# Side-chain recognition between a nanobody and a methyltransferase

The target is methyltransferase type 12 from Hymenobacteraceae.

Target sequence: MTSSSATSDPLGRALTAYLRGDKSATLTVHTNVSEDEPLPASYFFRSLWEMPDLERRALEECQGRVLDLGAGAGAHALELQNRGFSVRALDVSAGAVQVMHERGVREVAHHNLFDIPATGEQFDTILMLMNGLGLVGTLEGLARFLKHARGFLAPGGQILATSSDVAYLYEDEEGALLIDLNGPYYGEIEYAMTYEGEMGTPFQWLFVEASILQDYAEEAGYELEIVAEDEQQQYLARLTLSAGAHDVNQ

Starting nanobody, numbered sequentially along the chain: EVQLLESGGGEVQPGGSLRLSCAASGFTFSKYNMSWYRQAPGKQREWVSTITYTGSTKYAESVKGRFTISRDNAKNTLYLQMSSLRAEDTAVYYCARIPLFYYDVESEDLVSVWGQGTLVTVKP

The two are predicted to dock like this:
């Protein structure tokens, strides 16, 4: 059996299969806090009316030129384009980037969010949906990202991001929280994906409670507003630079 | 090992009521969002209602005001109280476990575990 690459991309393969007509294409998600769970590729192709309320609200809050981080198959980017927004969509999956290009996303780039080229381009909205703060991986990654984003966030610009508090995943059957205080922050969840027997490289995905996000935002010179919450303790956050915080000397 | 077992189906007259139960085992029931789906003869399976791990509820428009979803975490049981039943409610009803991290999802494609189903027949 011929191996195709040293770089595994189960997400990109599943999205490509779906685009090519396999509507049952399904990933398996592995985490350190759950049983293995299916993730159908169709989830990434949702139309506006299939999106959760928090995501629809985020699209309503977009303004100006948009950077969509972790754009997946481009569902949000396409909707924003249909509304007349200028959108750049980023993903680390080469397959996702190709899927977005074929679907008509006009500006797609294959980059890690920490490797965005220093072109001088700035964005009025940086969008991070589907628990998209998770892209930063860890609390340390969150701090690095907030500093990094100053370089491409336009004056008066905003970061619109979703996350949630996942402490409840550590409750035992009696309701006691079993959190290892000597370990990493409990919201730093270990992930891997498998598609058709091929497992990708493990990664971390950050779920961060709003009070901790507030602390990191303040340290990085941002103001935080919780725009909306749902009944499952997910939230949509808006981060904006404080007056004078646009000074990149720090 | 993960199992969902529905019960409470049967025949009922129009305008009548039924209560469906779904006994869950093999997982920590209280951590999961749970849903009811139904499939009428010759139709695709459709979402009926979801109750979150926090107890919040959502309903399909066709059943809002007539059906009530609830859960008893101490008994690992999901319920659907159905009232004002109509002929179009005739279907096999399925208990469904929603994967963690996909909180506001109404698509059957995202269901991680299905029950075997229980038949509800509303007589013409």
């Amino acid at each position: 059996m011929t191996s195709s690459s040293a770089t595994s991309d189960p997400l990109g393969r599943a999205l490509t299969a779906y685009l090519r007509g396999d509507k049952s294409a399904t990933l398996t998600v592995h985490t350190n806090v759950s049983e293995d769970e299916p993730l159908p590729a169709s989830y990434f192709f949702r139309s506006l009316w299939e999106m959760p309320d928090l995501e629809r609200r985020a699209l309503e809050e977009c303004q100006g030129r948009v950077l969509d981080l972790g754009a997946g198959a481009g569902a949000h980017a396409l909707e924003l384009q249909n509304r007349g927004f200028s959108v750049r969509a980023l993903d680390v999956s080469a397959g996702a980037v190709q899927v977005m290009h074929e679907r008509g996303v006009r500006e797609v780039a294959h980059h890690n969010l920490f490797d965005i080229p220093a072109t001088g381009e700035q964005f009025d909205t940086i969008l991070m949906l589907m628990n998209g703060l998770g892209l930063v991986g860890t609390l340390e990654g969150l701090a690095r990202f907030l500093k990094h984003a100053r370089g491409f966030l336009a004056p008066g610009g905003q970061i619109l991001a979703t996350s949630s508090d996942v402490a409840y995943l550590y409750e035992d059957e009696e309701g006691a929280l079993l959190i290892d205080l000597n370990g990493p922050y409990y919201g730093e969840i270990e992930y891997a994906m498998t598609y058709e027997g091929e497992m990708g490289t493990p990664f971390q995905w950050l779920f961060v409670e709003a009070s901790i996000l507030q602390d990191y935002a303040e340290e990085a010179g941002y103001e935080l507003e919780i725009v909306a919450e749902d009944e499952q303790q997910q939230y949509l956050a808006r981060l904006t630079l404080s007056a004078g915080a646009h000074d990149v000397n720090q | 090992e993960v199992q969902l077992l529905e019960s409470g189906g049967g025949e009922v007259q129009p305008g009548g009521s039924l209560r469906l139960s779904c006994a869950a085992s093999g997982f920590t029931f209280s951590k999961y969002n749970m849903s009811w789906y139904r499939q009428a003869p010759g139709k695709q399976r459709e979402w009926v209602s979801t109750i979150t791990y926090t107890g919040s509820t959502k309903y399909a428009e066709s059943v809002k005001g007539r059906f009530t979803i609830s859960r008893d975490n101490a008994k690992n049981t999901l319920y659907l109280q159905m009232s004002s039943l109509r002929a179009e409610d005739t279907a096999v009803y399925y208990c469904a476990r929603i994967p963690l991290f996909y909180y506001d999802v109404e698509s059957e494609d995202l269901v991680s575990v299905w029950g075997q189903g229980t038949l509800v027949t509303v007589k013409p």

Every structure and effect described here rests on a computed assessment of the interface, not on measurement.

## Round 1

The binder takes Thr54 to Ile and Tyr103 to Thr. Thr54 hydrogen-bonds to the backbone of target Glu231, while Tyr103 lies against target Gln232 and Gln234, its backbone bonding to the former.

Predicted binding is about the same, and the starting design remains the incumbent. Both bonds vanish, but Ile54 meets target Gln233, and Thr103 touches target Pro52 and Gln234. Binder Ser56 takes over the bond to Glu231, which may compensate.

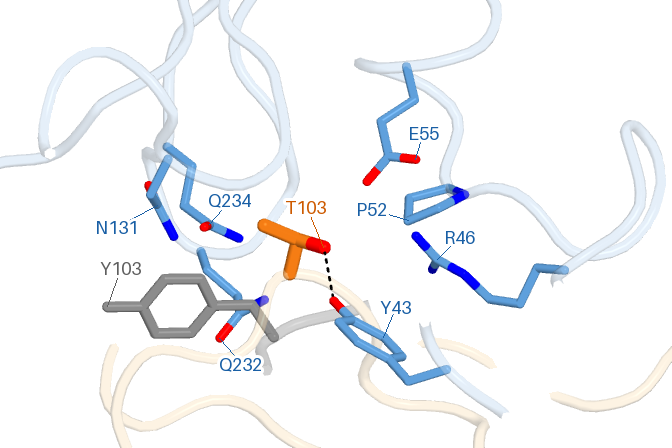
Tyr103 to Thr, with the old side chain gray, the new one orange, and target residues including Pro52, Gln232 and Gln234 blue. Only one of the repeated predictions is pictured each time, with dashes for its possible hydrogen bonds; the text goes by what most predictions agree on, which may be fewer bonds.

## Round 2

Ser56 to Gly is paired with Asp109 to Ala. Ser56 rests on target Glu231, and Asp109 only grazes target Pro40 and Ser42.

The variant is expected to bind much like the incumbent, which stays. Gly56 nearly loses Glu231, and Ala109 remains peripheral. Elsewhere, a new salt bridge from binder Lys58 to target Asp53 may help offset lost packing at binder Tyr102.

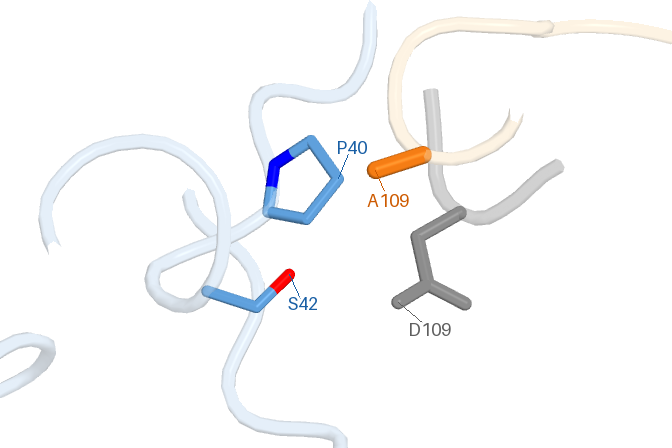
Asp109 to Ala beside target Pro40 and Ser42.

## Round 3

The substitutions are Tyr53 to Phe and Ser112 to Ile. Tyr53 contacts target Tyr168 and Gln232, bonding to the latter's backbone. Ser112 hydrogen-bonds to target Glu37 and touches Pro38.

A weaker binder is expected, and neither is kept. Both new residues still pack but make no hydrogen bond, and binder Arg97 loses its salt bridge to Glu37. Removing two hydroxyls plausibly costs more than nonpolar contact returns.

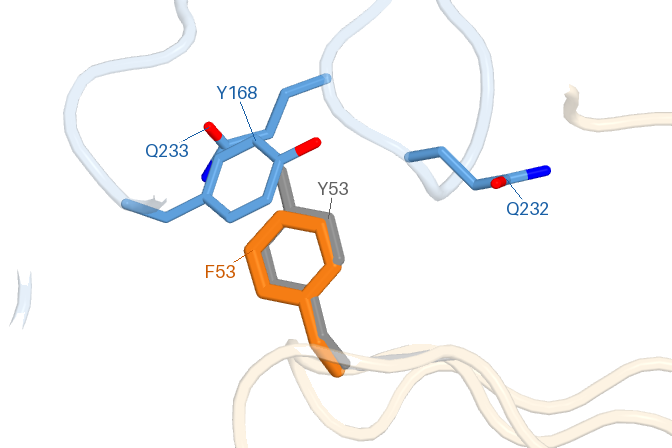
Tyr53 to Phe among target Tyr168, Gln232 and Gln233.

## Round 4

In CDR3, Leu100 to Lys accompanies Phe101 to Asn. Leu100 lies on target Ser34 and Leu169, and Phe101 sits among target Val33, Leu169, Tyr191 and Phe207.

This design is expected to be a far weaker binder and is dropped. It cannot be placed reliably on the target, so its contacts are unknown. Probably a charge and an amide, both costly to strip of water, are poorly matched to this largely hydrophobic pocket.

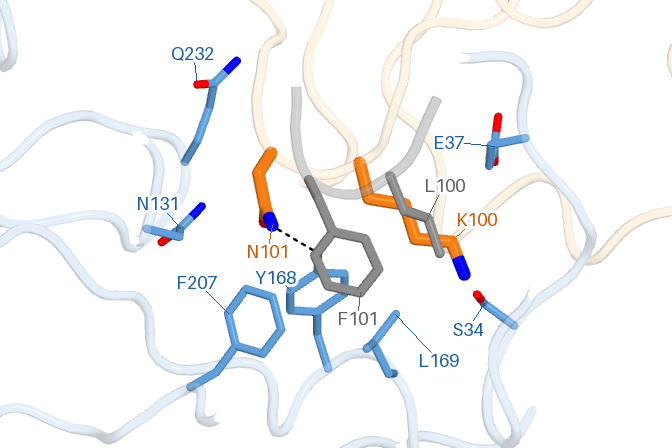
Leu100 to Lys and Phe101 to Asn, with target Ser34, Leu169 and Phe207.

## Round 5

Ser56 to His and Phe101 to Met alter the binder's contacts with target Glu231 and the hydrophobic pocket, respectively.

Expected binding hardly moves, so the incumbent stands. His56 still touches Glu231, while Met101 keeps target Leu169 and Phe207 but not Val33 or Tyr191. A flexible nonpolar chain seems an adequate stand-in for the ring.

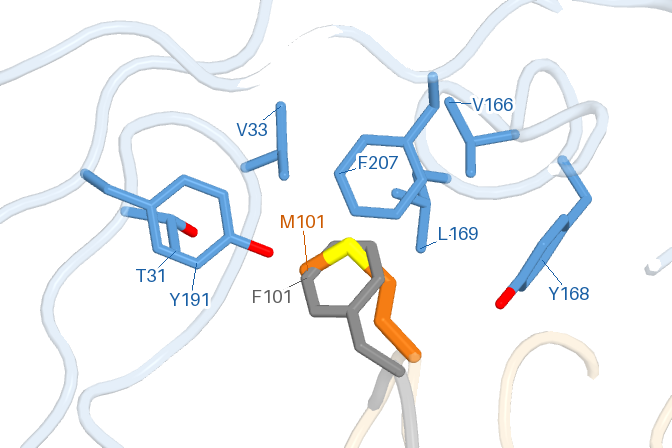
Phe101 to Met near target Val33, Leu169, Tyr191 and Phe207.

## Round 6

Next come Thr54 to Asn and Arg97 to Ile. Thr54 bonds to the backbone of target Glu231, and Arg97 forms salt bridges with target Glu35 and Glu37.

The pair is expected to make a weaker binder and is set aside. Asn54 only brushes the target, Ile97 finds no lasting partner, and binder Tyr103 loses its backbone bond to target Gln232. These polar losses are the likely cause, though their shares cannot be separated.

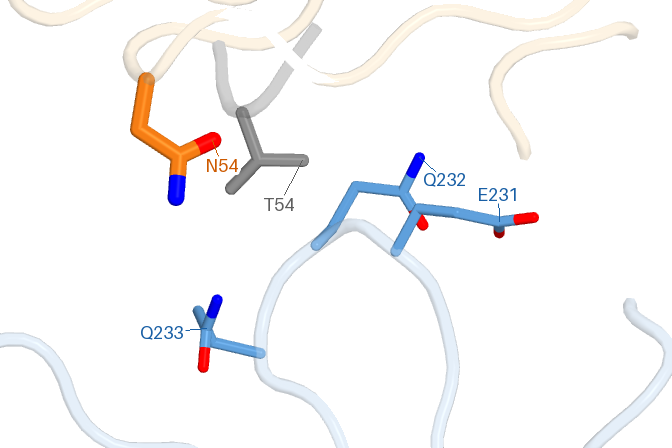
Thr54 to Asn beside target Glu231, Gln232 and Gln233.

## Round 7

Ser30 to Arg in CDR1 joins Tyr53 to His in CDR2. Ser30 has no stable contact, whereas Tyr53 engages target Tyr168 and Gln232.

The result is expected to be a stronger binder and becomes the incumbent. Arg30 forms a salt bridge with target Glu171, bonds to the backbone of Glu173 and touches Gly175. His53 preserves the packing, though here without the backbone bond. A long cationic chain reaching an acidic loop is an attractive explanation, but His53 may contribute.

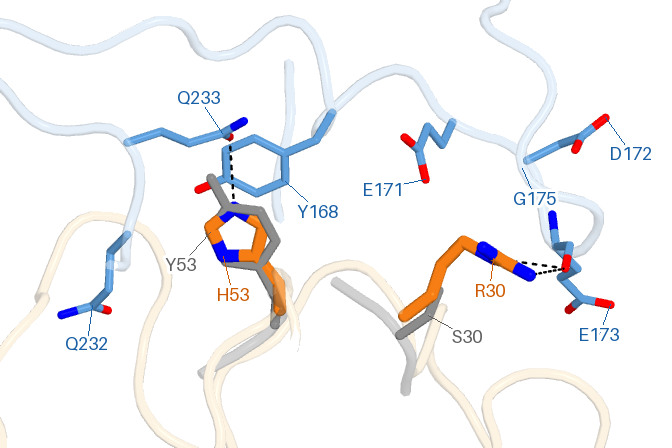
Ser30 to Arg and Tyr53 to His, with target Tyr168, Glu171, Glu173 and Gln232.

## Round 8

The binder receives Phe101 to Leu and Tyr102 to Val. In the incumbent, Phe101 touches target Leu169 and Phe207, and Tyr102 lies on target Leu39 and Tyr43.

A stronger binder is expected, and both substitutions are carried forward. Leu101 adds target Val166 and Tyr191, while Val102 makes no persistent contact. The branched leucine may fit the pocket well enough to outweigh that loss and those of hydrogen bonds from binder Asn33 and Thr54.

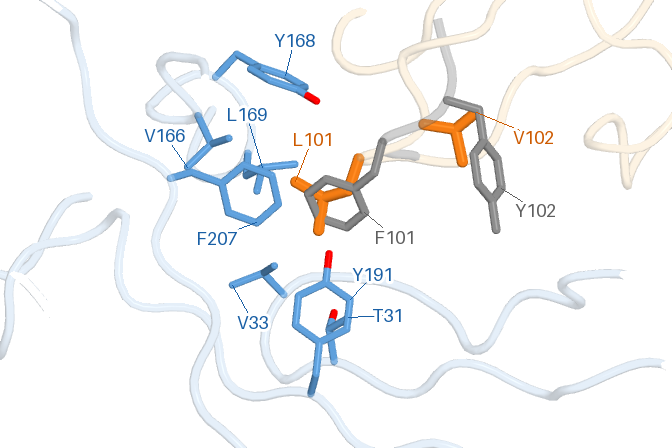
Phe101 to Leu and Tyr102 to Val, with target Val166, Leu169, Tyr191 and Phe207.

## Round 9

Leu101 to Phe is combined with Ser107 to Asn. Leu101 occupies the pocket, and Ser107 skims target Tyr43.

The prediction is for a weaker binder, leaving the incumbent in place. Phe101 misses target Val166, Asn107 has no regular partner, and binder Lys58 loses a salt bridge to target Asp53. Poorer pocket fit is a plausible reason.

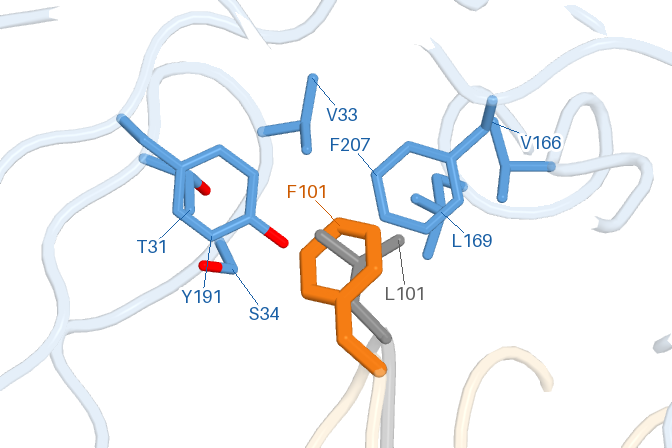
Leu101 to Phe among target Val166, Leu169, Tyr191 and Phe207.

## Round 10

This round brings Leu101 to Met and Val105 to His. Leu101 contacts target Val166, Leu169, Tyr191 and Phe207, and Val105 rests on target Gln232.

The variant is expected to be a weaker binder and is not retained. His105 gains a hydrogen bond to Gln232, but Met101 loses Val166 and Tyr191. Methionine appeared comparable to phenylalanine in round 5, so both may fit less snugly than leucine.

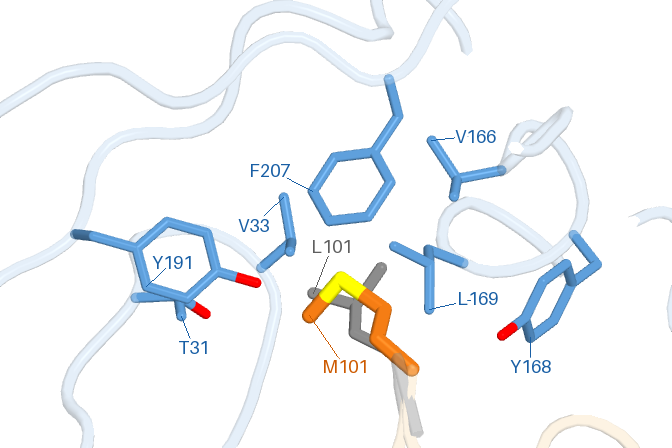
Leu101 to Met among target Val166, Leu169, Tyr191 and Phe207.

## Round 11

Ser56 to Arg comes with Ser112 to Thr. Ser56 touches target Glu231, while Ser112 bonds to target Glu37 and lies against Pro38.

Weaker binding is expected, and the incumbent holds. Thr112 keeps both contacts, and Arg56 adds target Gln233 without forming a salt bridge to Glu231. These local contacts do not explain the decline, although binder Leu101 does lose touch with target Tyr191.

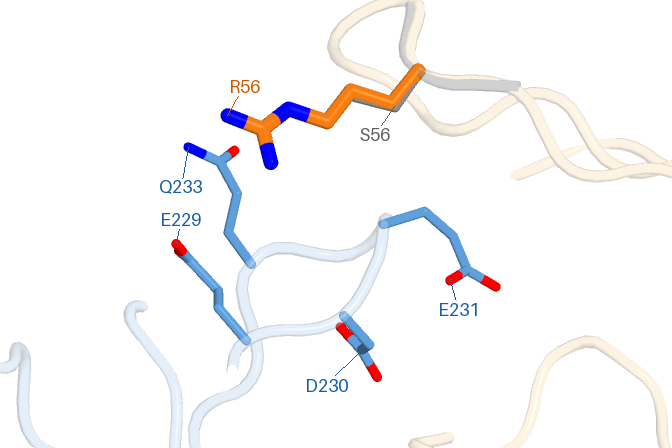
Ser56 to Arg near target Glu229, Asp230, Glu231 and Gln233.

## Round 12

The substitutions are Ser107 to Asn and Asp109 to Tyr. Ser107 makes glancing contact with target Tyr43, as Asp109 does with target Pro40 and Ser42.

Neither a stronger nor a weaker binder is expected, so the incumbent is unchanged. Asn107 settles against Tyr43, and Tyr109 scarcely reaches Pro40. These positions appear to contribute little in this design.

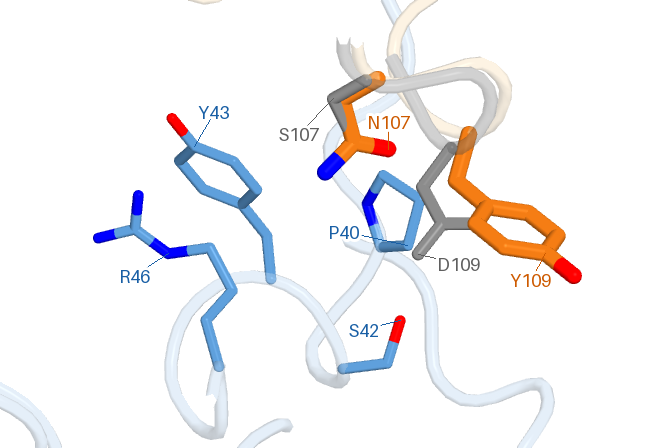
Ser107 to Asn and Asp109 to Tyr, with target Pro40, Ser42, Tyr43 and Arg46.

## Round 13

Arg30 to Ser and Leu101 to Phe restore two starting residues. Arg30 now bonds to the backbone of target Glu173 and lies along Glu174 and Gly175, while Leu101 sits in the pocket.

Together they are expected to give a weaker binder, and neither is adopted. Ser30 lets go of the acidic loop, and Phe101 again misses target Val166. Either loss could matter, in keeping with rounds 7 and 9.

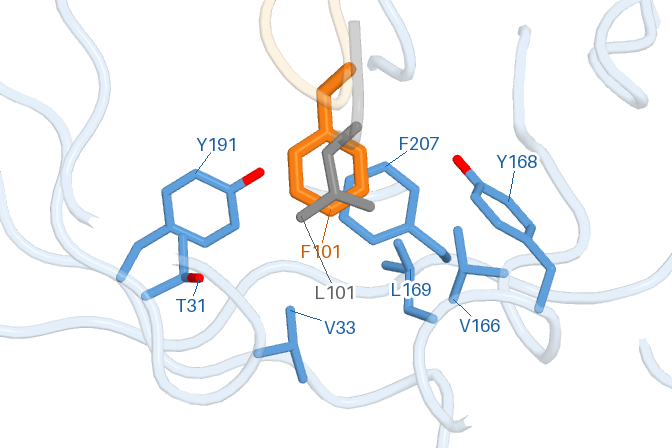
Leu101 to Phe, with target Val166, Tyr168, Leu169 and Phe207.

## Round 14

Asp109 to Tyr is now paired with Leu110 to Val. Asp109 lies at the fringe of target Pro40 and Ser42, and Leu110 presses on target Tyr43.

A far weaker binder is expected, and the incumbent remains. Tyr109 stays marginal, Val110 hardly reaches Tyr43, and binder Tyr103 loses its hold on target Ser164. Since Tyr109 is tolerated in round 12, suspicion falls on the shorter side chain at 110, though it is not tested alone.

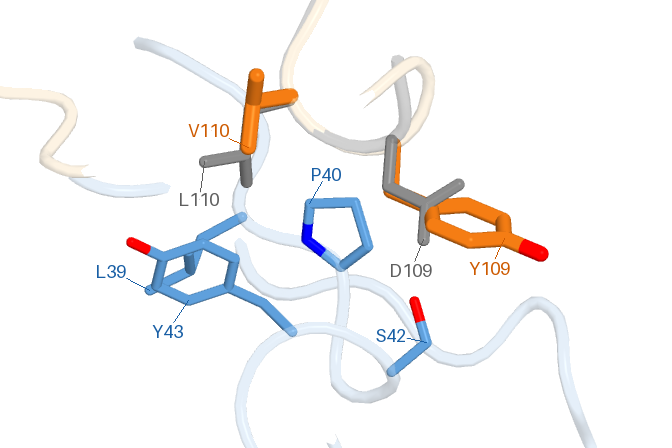
Asp109 to Tyr and Leu110 to Val near target Pro40, Ser42 and Tyr43.

## Round 15

Thr52 to Phe accompanies Leu101 to Trp. Thr52 lies against target Glu231 and Gln232, and Leu101 against target Val166, Leu169, Tyr191 and Phe207.

This variant is expected to be a stronger binder and replaces the incumbent. Phe52 keeps the same partners. Trp101 gives up Val166 but adds target Val29, Thr31, Val33 and Glu37, and hydrogen-bonds to Ser34. Binder Tyr32 also gains a bond to Glu37. The indole probably suits a broad pocket with a polar rim, although Phe52 may share the credit.

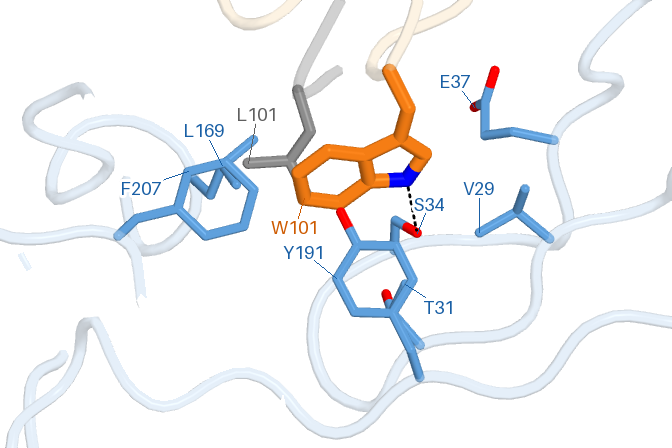
Leu101 to Trp among target Val29, Thr31, Ser34, Tyr191 and Phe207.

## What the predictions favor

The best design comes from round 15 and is expected to be a far stronger binder than the start. It carries Ser30 to Arg, Thr52 to Phe, Tyr53 to His, Phe101 to Trp and Tyr102 to Val.

Final sequence: EVQLLESGGGEVQPGGSLRLSCAASGFTFRKYNMSWYRQAPGKQREWVSTIFHTGSTKYAESVKGRFTISRDNAKNTLYLQMSSLRAEDTAVYYCARIPLWVYDVESEDLVSVWGQGTLVTVKP

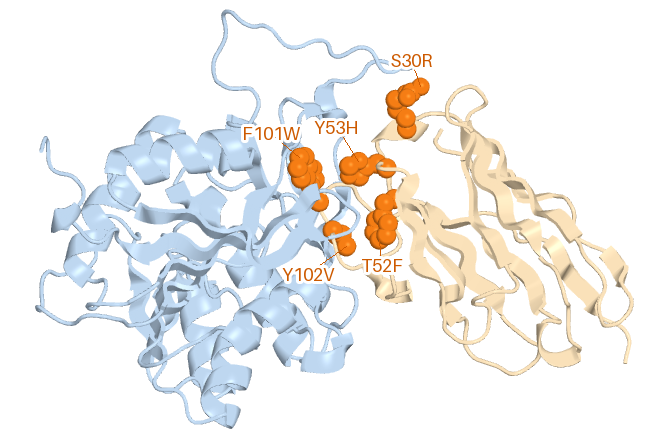
The final complex, with the target pale blue, the binder pale orange and side chains that differ from the start as orange spheres.

Because substitutions come in pairs, preferences at single positions are inferences. The predictions favor a hydrophobic center in CDR3, with Leu100 on target Leu169 and residue 101 in the pocket lined by target Leu169, Tyr191 and Phe207. Designs with tryptophan at 101 fare best, then leucine, then phenylalanine or methionine, suggesting that shape matters beyond size. Binder position 110 appears to need leucine's reach to target Tyr43.

Around this center, the favored contacts are largely polar. Binder Arg30 meets the target's acidic loop at Glu171 to Gly175, while binder His53 and Thr54 hydrogen-bond to the target backbone at Gln232 and Glu231, with Phe52 packed alongside. Serine is favored at binder position 112. Arg97 is also worth retaining, although its salt bridges are absent from the final model.

The predictions disfavor lysine and asparagine together at binder positions 100 and 101, a shortened side chain at 110, and purely nonpolar replacements at 53 and 112. Nor does a nearby acid guarantee a gain from arginine: the design with Arg56 forms no salt bridge there and is expected to bind more weakly.